# Designing a minibinder for ribosomal protein uS8c

The target is small ribosomal subunit protein uS8c from Karlodinium veneficum.

Target sequence: MSNDRIADMLTCIRNASLAKHRIVSIPLTRMTEAISKILVTEGFVSSLEYYPPKSLGKKSEHDSFVKRNLLLELKYEKDKPFIQELKRISKSGRRKYAKAKKIPVVIDGYGTAILSTSHGIMTGNEAREKGIGGEVLLSIW

Starting binder, 69 residues: NHLNQPPISELSPAELERRLEELYREARQYNEADAERYYQAARAERGNRRGFRRALLYFLHFIQQAAAQ

Predicted structure:
Amino acid sequence: MSNDRIADMLTCIRNASLAKHRIVSIPLTRMTEAISKILVTEGFVSSLEYYPPKSLGKKSEHDSFVKRNLLLELKYEKDKPFIQELKRISKSGRRKYAKAKKIPVVIDGYGTAILSTSHGIMTGNEAREKGIGGEVLLSIW
Amino acid sequence: NHLNQPPISELSPAELERRLEELYREARQYNEADAERYYQAARAERGNRRGFRRALLYFLHFIQQAAAQ
């Protein structure tokens, strides 16, 4: 049983890409949702949807028994995955933090770092612009 | 081969209609009752472009899971 939902998410995406699947299903948590939205806005995945739809059960926030997933529509270019690498940076037992000035630039700006900050989950560029540091969760290119 | 198709999120309404028919033909090879259910669910959303795309993503997800069985 994994205690690292982010690492599991990255493994699922990597495996789906290697299998050349168009859709990958990721368990829905606040963290995986925030990361997924960044993947869409940064252009690494084509789209994001929730599954199953809320209409299958109660609409109440208390309906926690309805387990939901995120469906990510993966990108390919000439049968090669658009996402070339997914790297888990901060891990349980080896947390990695960076001050705003020390946030890494991934592949000369072609990639993206994703951080957990006091103001939420955001890209390294956004955190740098806001002058805030945080935990460096992962990088992607 | 689904990789030869544009992502569902990029399709025009006419392309979504064509994609739906393609998915239906493929899904029937795995389970006719489920294929019909997904097909009808998608048709119910045709007046709502976001809903239509979402229904097609669900349909493709079903096909992908069925093919892995």
């Amino acid at each position: 049983m994994s205690n690292d939902r982010i690492a599991d998410m990255l493994t699922c995406i990597r495996n789906a890409s290697l299998a050349k699947h168009r859709i990958v299903s990721i368990p829905l948590t606040r963290m995986t949702e925030a990361i997924s939205k960044i993947l869409v806005t940064e252009g690494f995945v084509s789209s994001l949807e929730y599954y199953p739809p809320k209409s299958l059960g109660k609409k109440s926030e208390h309906d926690s028994f309805v387990k939901r997933n995120l469906l990510l529509e993966l990108k390919y270019e000439k049968d090669k995955p658009f996402i070339q690498e997914l790297k888990r940076i901060s891990k349980s037992g080896r947390r990695k933090y960076a001050k705003a000035k020390k946030i890494p630039v991934v592949i000369d700006g072609y990639g993206t770092a994703i951080l957990s900050t006091s103001h939420g989950i955001m890209t390294g560029n956004e955190a740098r612009e806001k002058g805030i540091g945080g935990e460096v969760l992962l990088s992607i290119w | 081969n689904h990789l030869n198709q544009p992502p569902i999120s990029e399709l025009s309404p006419a392309e979504l209609e064509r994609r739906l028919e393609e998915l239906y033909r493929e899904a029937r090879q795995y389970n006719e009752a489920d294929a019909e259910r997904y097909y009808q669910a998608a048709r119910a959303e045709r007046g709502n472009r976001r809903g239509f795309r979402r229904a097609l993503l669900y349909f493709l997800h079903f096909i992908q899971q069925a093919a892995a069985q």

Every structure and outcome here is computed, so each verdict comes from a prediction rather than an assay.

## Round 1: N1Q

Does the N1Q variant lose or gain predicted affinity relative to its parent, the best design so far?

Result: It loses predicted affinity, so the starting binder remains the parent.

The swap lengthens the binder's first residue, at the tip of a loop, by one methylene group and keeps its amide. Neither N1 nor Q1 holds a steady contact with the target, so the contacts do not explain the loss.

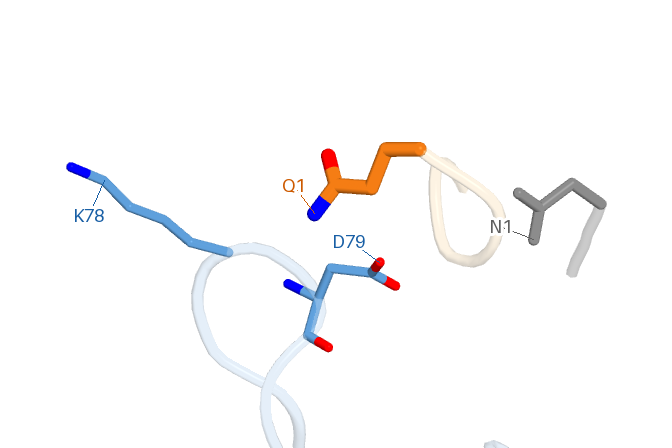
N1Q near target K78 and D79, with the old binder overlaid on the new pose, the old side chain in gray, the new one in orange and target residues in blue. Here and below, any dashes link polar atoms that lie close in one sampled model; some don't hold up in repeat predictions, and the text doesn't count them.

## Round 2: S9F

Does S9F strengthen or weaken the modelled complex?

Result: It weakens the modelled complex greatly and is dropped.

In the parent, binder loop residue S9 hydrogen bonds to target E73 through both its backbone and its side chain. With F9, the binder cannot be placed with confidence. Phenylalanine has no hydroxyl to offer the carboxylate, and its ring may also be too large for this spot.

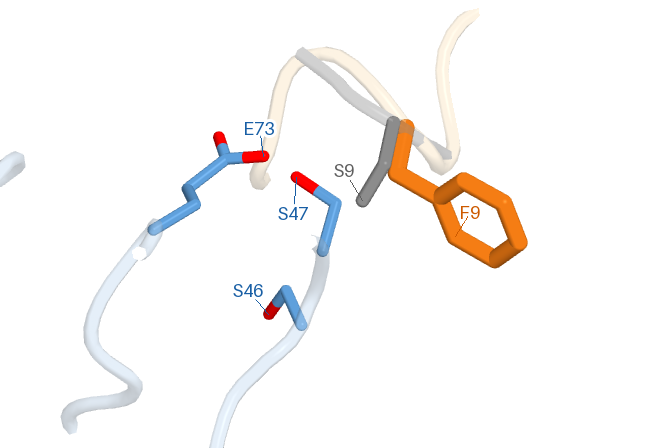
S9F with target S46, S47 and E73.

## Round 3: S9D

True or false: the S9D variant and the parent are predicted to bind about equally?

Result: False. The variant is predicted to bind worse, and S9 stays.

D9 rests against target S47 but makes neither of serine's hydrogen bonds to target E73. Binder P7 also loses its packing on E73. Aspartate normally cannot donate a side-chain hydrogen bond, and its charge probably repels the glutamate. Both swaps at this position suggest that a small donor suits it.

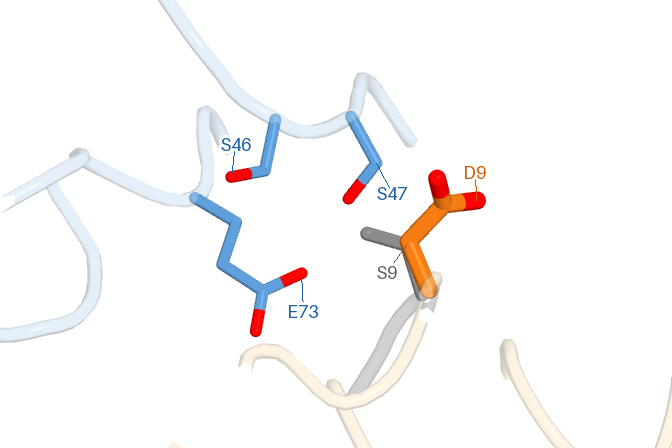
S9D with target S46, S47 and E73.

## Round 4: Y38W

Is the Y38W variant predicted to be a stronger binder than the parent?

Result: No, the two are about equivalent in the prediction. The parent keeps Y38.

From the binder's second helix, Y38 only grazes target Y51. The larger W38 ring reaches far enough to pack against it. The added contact brings no clear benefit, perhaps because it lies at the edge of the interface.

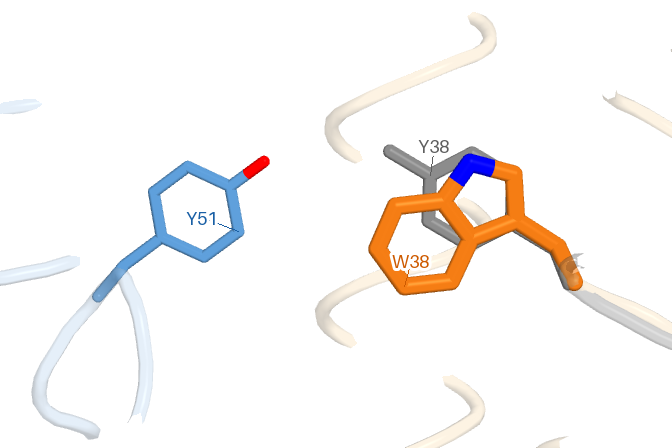
Y38W with target Y51.

## Round 5: I8P

Is a gain, a loss or no change in affinity predicted from I8P?

Result: A large predicted loss. The swap is discarded.

Binder loop residue I8 hydrogen bonds to target E73 through its backbone. Proline's ring replaces the backbone NH, so it cannot donate that bond, and it also restricts the loop's shape. Either effect could explain why the P8 variant has no reliable docked position.

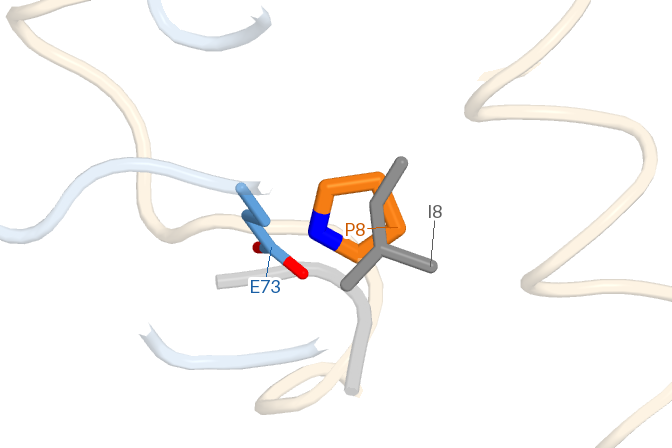
I8P with target E73.

## Round 6: N1L

Relative to the parent, does the N1L variant lose or gain predicted affinity?

Result: It loses predicted affinity, and N1 is retained.

The hydrophobic L1, like the asparagine it replaces, finds no lasting partner on the target. Nearby, binder L3 gains a backbone hydrogen bond to target R22, yet the design still fares worse. As in round 1, the contacts leave the loss unexplained.

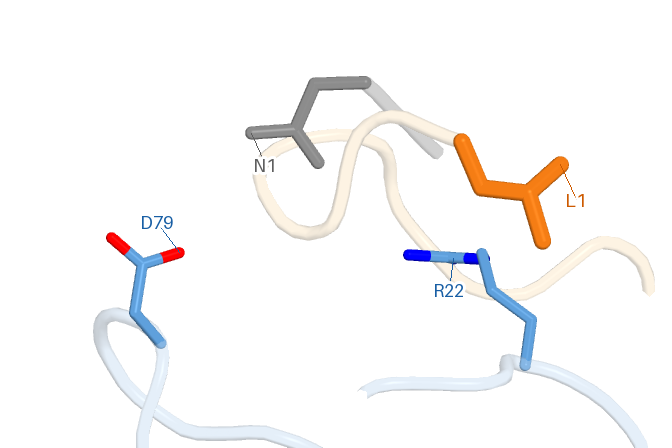
N1L with target R22 and D79.

## Round 7: H61I

Is H61I predicted to strengthen or weaken the complex?

Result: It is predicted to weaken the complex sharply, so the parent stands.

H61, on the binder's third helix, packs against target I23, Y51 and L71. Isoleucine might seem a natural match for this hydrophobic patch, but the I61 variant yields no trustworthy pose. The patch may need the flat shape of the histidine ring, which a branched side chain cannot copy.

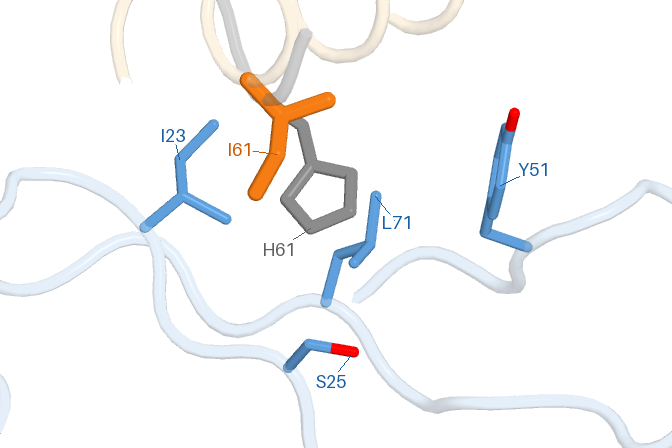
H61I with target I23, S25, Y51 and L71.

## Round 8: H61E

True or false: the H61E variant and the parent have about the same predicted affinity?

Result: False. The variant is predicted to bind far worse, and H61 stays.

The placement of the binder again becomes uncertain. Glutamate removes the ring that lies against target I23, Y51 and L71, and burying a charge there would probably be costly. Since a hydrophobic and a charged replacement both fare badly, the fit of histidine itself seems to matter.

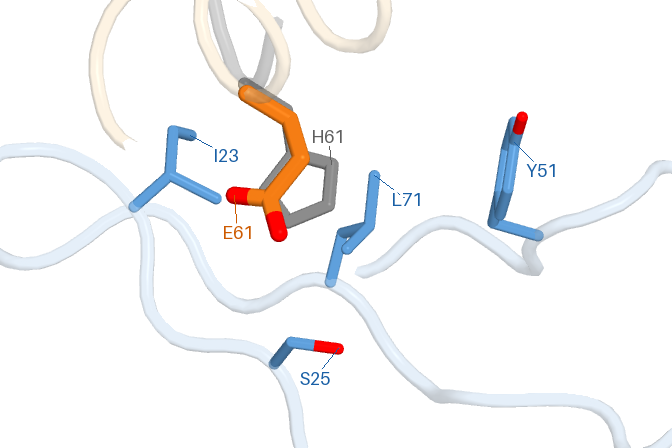
H61E with target I23, S25, Y51 and L71.

## Round 9: H2E

Does the prediction make the H2E variant a stronger binder than the parent?

Result: No, predicted binding is about equal, and the swap is not carried forward.

In the binder's opening loop, H2 makes a backbone hydrogen bond to target R22. E2 only brushes that arginine, despite their opposite charges. Elsewhere, binder R50 gains a salt bridge with target E49, so the lost and gained interactions may roughly cancel.

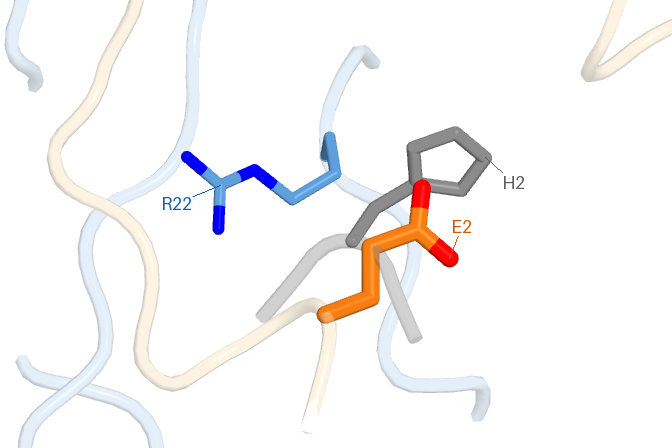
H2E with target R22.

## Round 10: L60V

Does the model show a gain, a loss or no change from L60V?

Result: Essentially no change in predicted affinity. The parent keeps L60.

L60, on the binder's third helix, lies against target R22 and I23. The shorter V60 reaches only I23, and binder H61 loses its own contact with I23. A smaller hydrophobic side chain appears to be enough here, even with somewhat less packing.

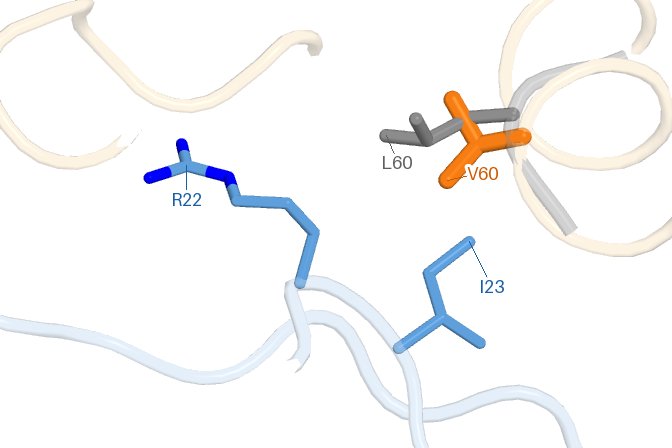
L60V with target R22 and I23.

## Round 11: Q64Y

Is the Q64Y variant expected to lose or gain affinity against the parent?

Result: It is expected to lose affinity and is set aside.

Q64, late in the binder's third helix, packs on target H21 and I23 and hydrogen bonds to the backbone of target R22 and I23. Y64 keeps the packing and the R22 bond but gives up the I23 bond. Binder H61 also slips off target I23. Binder L3 now packs on target R22, and binder Y38 hydrogen bonds to target Y51, but these additions do not rescue the design.

Glutamine's amide can donate and accept hydrogen bonds at separate atoms, which probably suits this stretch of backbone better than a single hydroxyl.

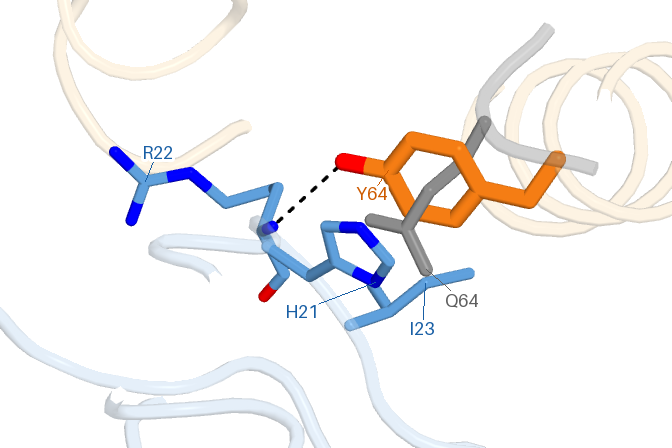
Q64Y with target H21, R22 and I23.

## Round 12: H2F

Does H2F make the predicted complex stronger or weaker?

Result: Weaker in the prediction, so H2 remains.

F2 keeps the backbone hydrogen bond to target R22 and adds packing against it. However, binder R19 now sits close to R22, pairing two positive charges, and binder H61 loses contact with target I23. These indirect changes may outweigh the new packing.

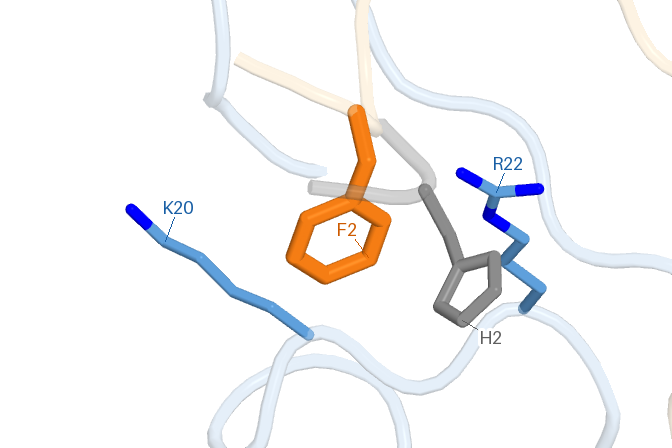
H2F with target K20 and R22.

## Round 13: L60F

True or false: the L60F variant is expected to bind about as well as the parent?

Result: False. It is expected to bind much worse and is dropped.

Binder L60 fits against target R22 and I23, whereas F60 leaves the complex without a dependable pose. Since valine is tolerated here, the likely problem is size: a rigid aromatic ring may hold the third helix away from the target.

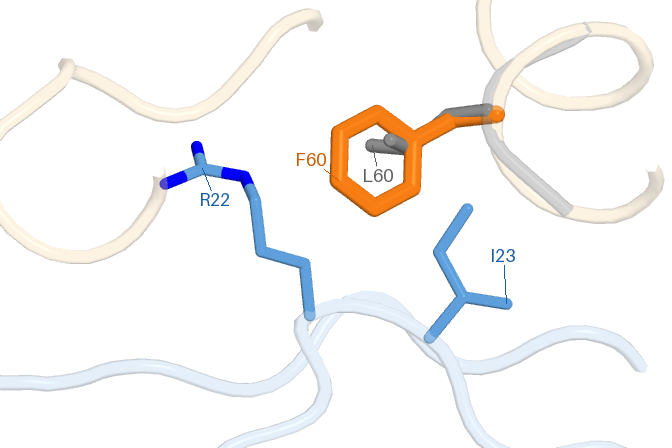
L60F with target R22 and I23.

## Round 14: R19E

Is the R19E variant a stronger binder than the parent, according to the prediction?

Result: Yes, it is predicted to be stronger and becomes the new parent.

R19, on the binder's first helix, has no steady contact with the target. Reversing its charge lets E19 form a salt bridge with target R22, while binder Q5 gives up its backbone hydrogen bond to that residue. The gain probably comes from turning a potential repulsion, seen in round 12, into an attraction.

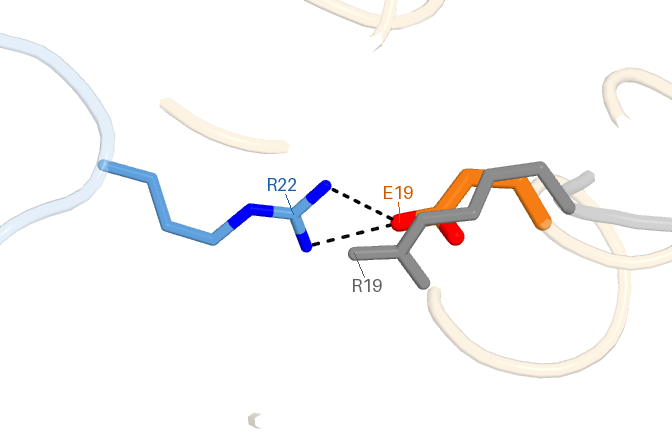
R19E with target R22.

## Round 15: N1Q

With R19E in the parent, does N1Q bring a predicted gain, a loss or no change?

Result: No real change in predicted affinity. The parent keeps N1.

Neither amide side chain engages the target consistently. The same swap is unfavorable in round 1, and the contacts at this position do not explain the difference. An outcome on one parent need not hold on another.

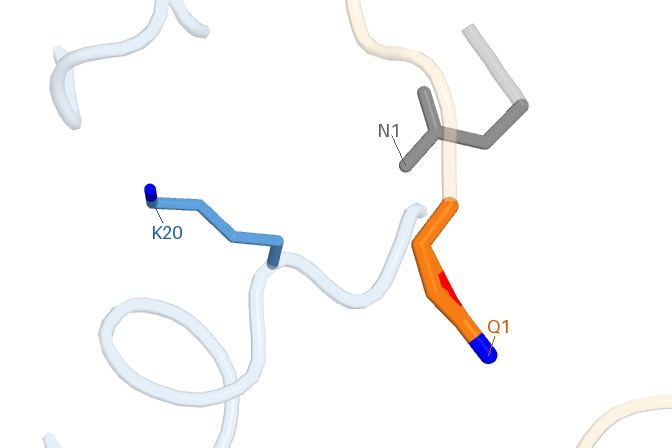
N1Q with target K20.

## Round 16: N4G

Does the N4G variant lose or gain modelled affinity compared with the parent?

Result: It gains modelled affinity, so N4G joins R19E in the new parent.

Neither N4 nor G4 holds a steady target contact, but the binder loop around this position changes partners. Binder N1 now hydrogen bonds to the backbone of target A19 and packs on target K20. Binder H2 forms a backbone-to-backbone hydrogen bond with K20, while binder L3 leaves target D79.

Glycine allows backbone angles that other residues find difficult, which plausibly lets the start of the chain settle against the target.

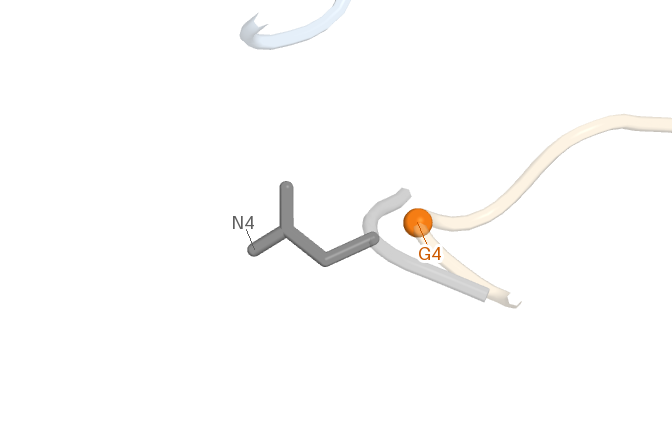
N4G, with no target residue close enough to be drawn.

## Round 17: L57R

Does L57R strengthen or weaken the complex in the model?

Result: It weakens the modelled complex, and the parent keeps L57.

On the binder's third helix, L57 packs against target E49 and E73. R57 forms salt bridges with both, packs on E49, and both touches and hydrogen bonds to target S47. Binder Y38 gains a hydrogen bond to target Y51, and binder Q64 gains packing on target I23.

However, binder S9 loses its backbone hydrogen bond to E73, and binder N1 loses its contacts with target A19 and K20. Arginine may compete with the loop for E73, so that attractive new salt bridges come at the cost of more useful contacts.

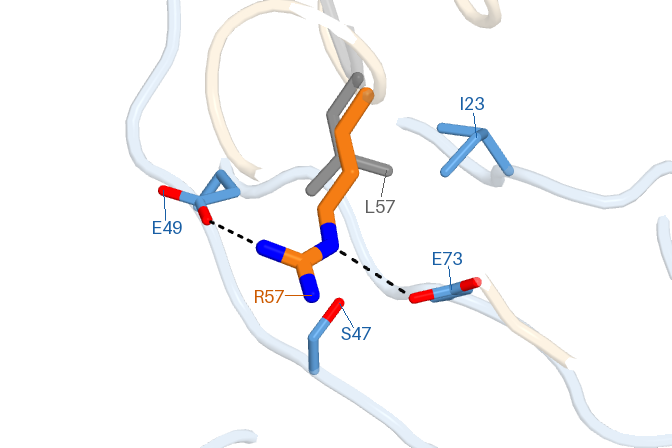
L57R with target I23, S47, E49 and E73.

## The best design

The best design is the round 16 parent, carrying R19E and N4G. It is predicted to bind far better than the starting binder, and its interface is modelled with confidence.

Final sequence: NHLGQPPISELSPAELERELEELYREARQYNEADAERYYQAARAERGNRRGFRRALLYFLHFIQQAAAQ

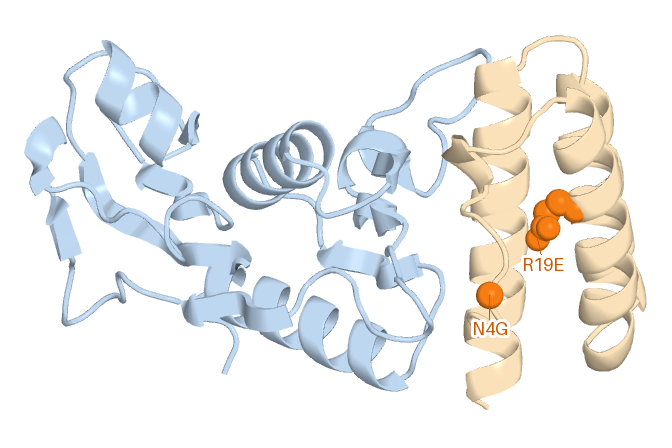
The whole final complex, with the target in pale blue, the binder in pale orange and the changed positions, R19E and N4G, as orange spheres.

## What this target wants from a binder

The predictions favor a close-fitting third helix. Binder H61 supplies a flat ring for target I23, Y51 and L71, and binder Q64 supplies an amide for the backbone of target R22 and I23. Binder position 60 suits a modest hydrophobic side chain, leucine or valine, and position 57 prefers leucine to arginine. Binder Y58 packs on target Y50, Y51, P53 and L71, and binder R54 on target E49, though neither is tested by a swap.

In the binder's opening loop, the predictions favor a free backbone NH at position 8 and a small donor such as serine at position 9, both serving target E73. Glycine at position 4 appears to help the first two residues reach target A19 and K20. On the first helix, an acidic side chain at position 19 complements target R22.

The predictions argue against proline at binder position 8, bulk or negative charge at 9, aromatic swaps at 2, 60 and 64, and replacing H61 with isoleucine or glutamate. They also caution against adding contacts that displace the existing hydrogen bonds to target E73 or to the target's backbone.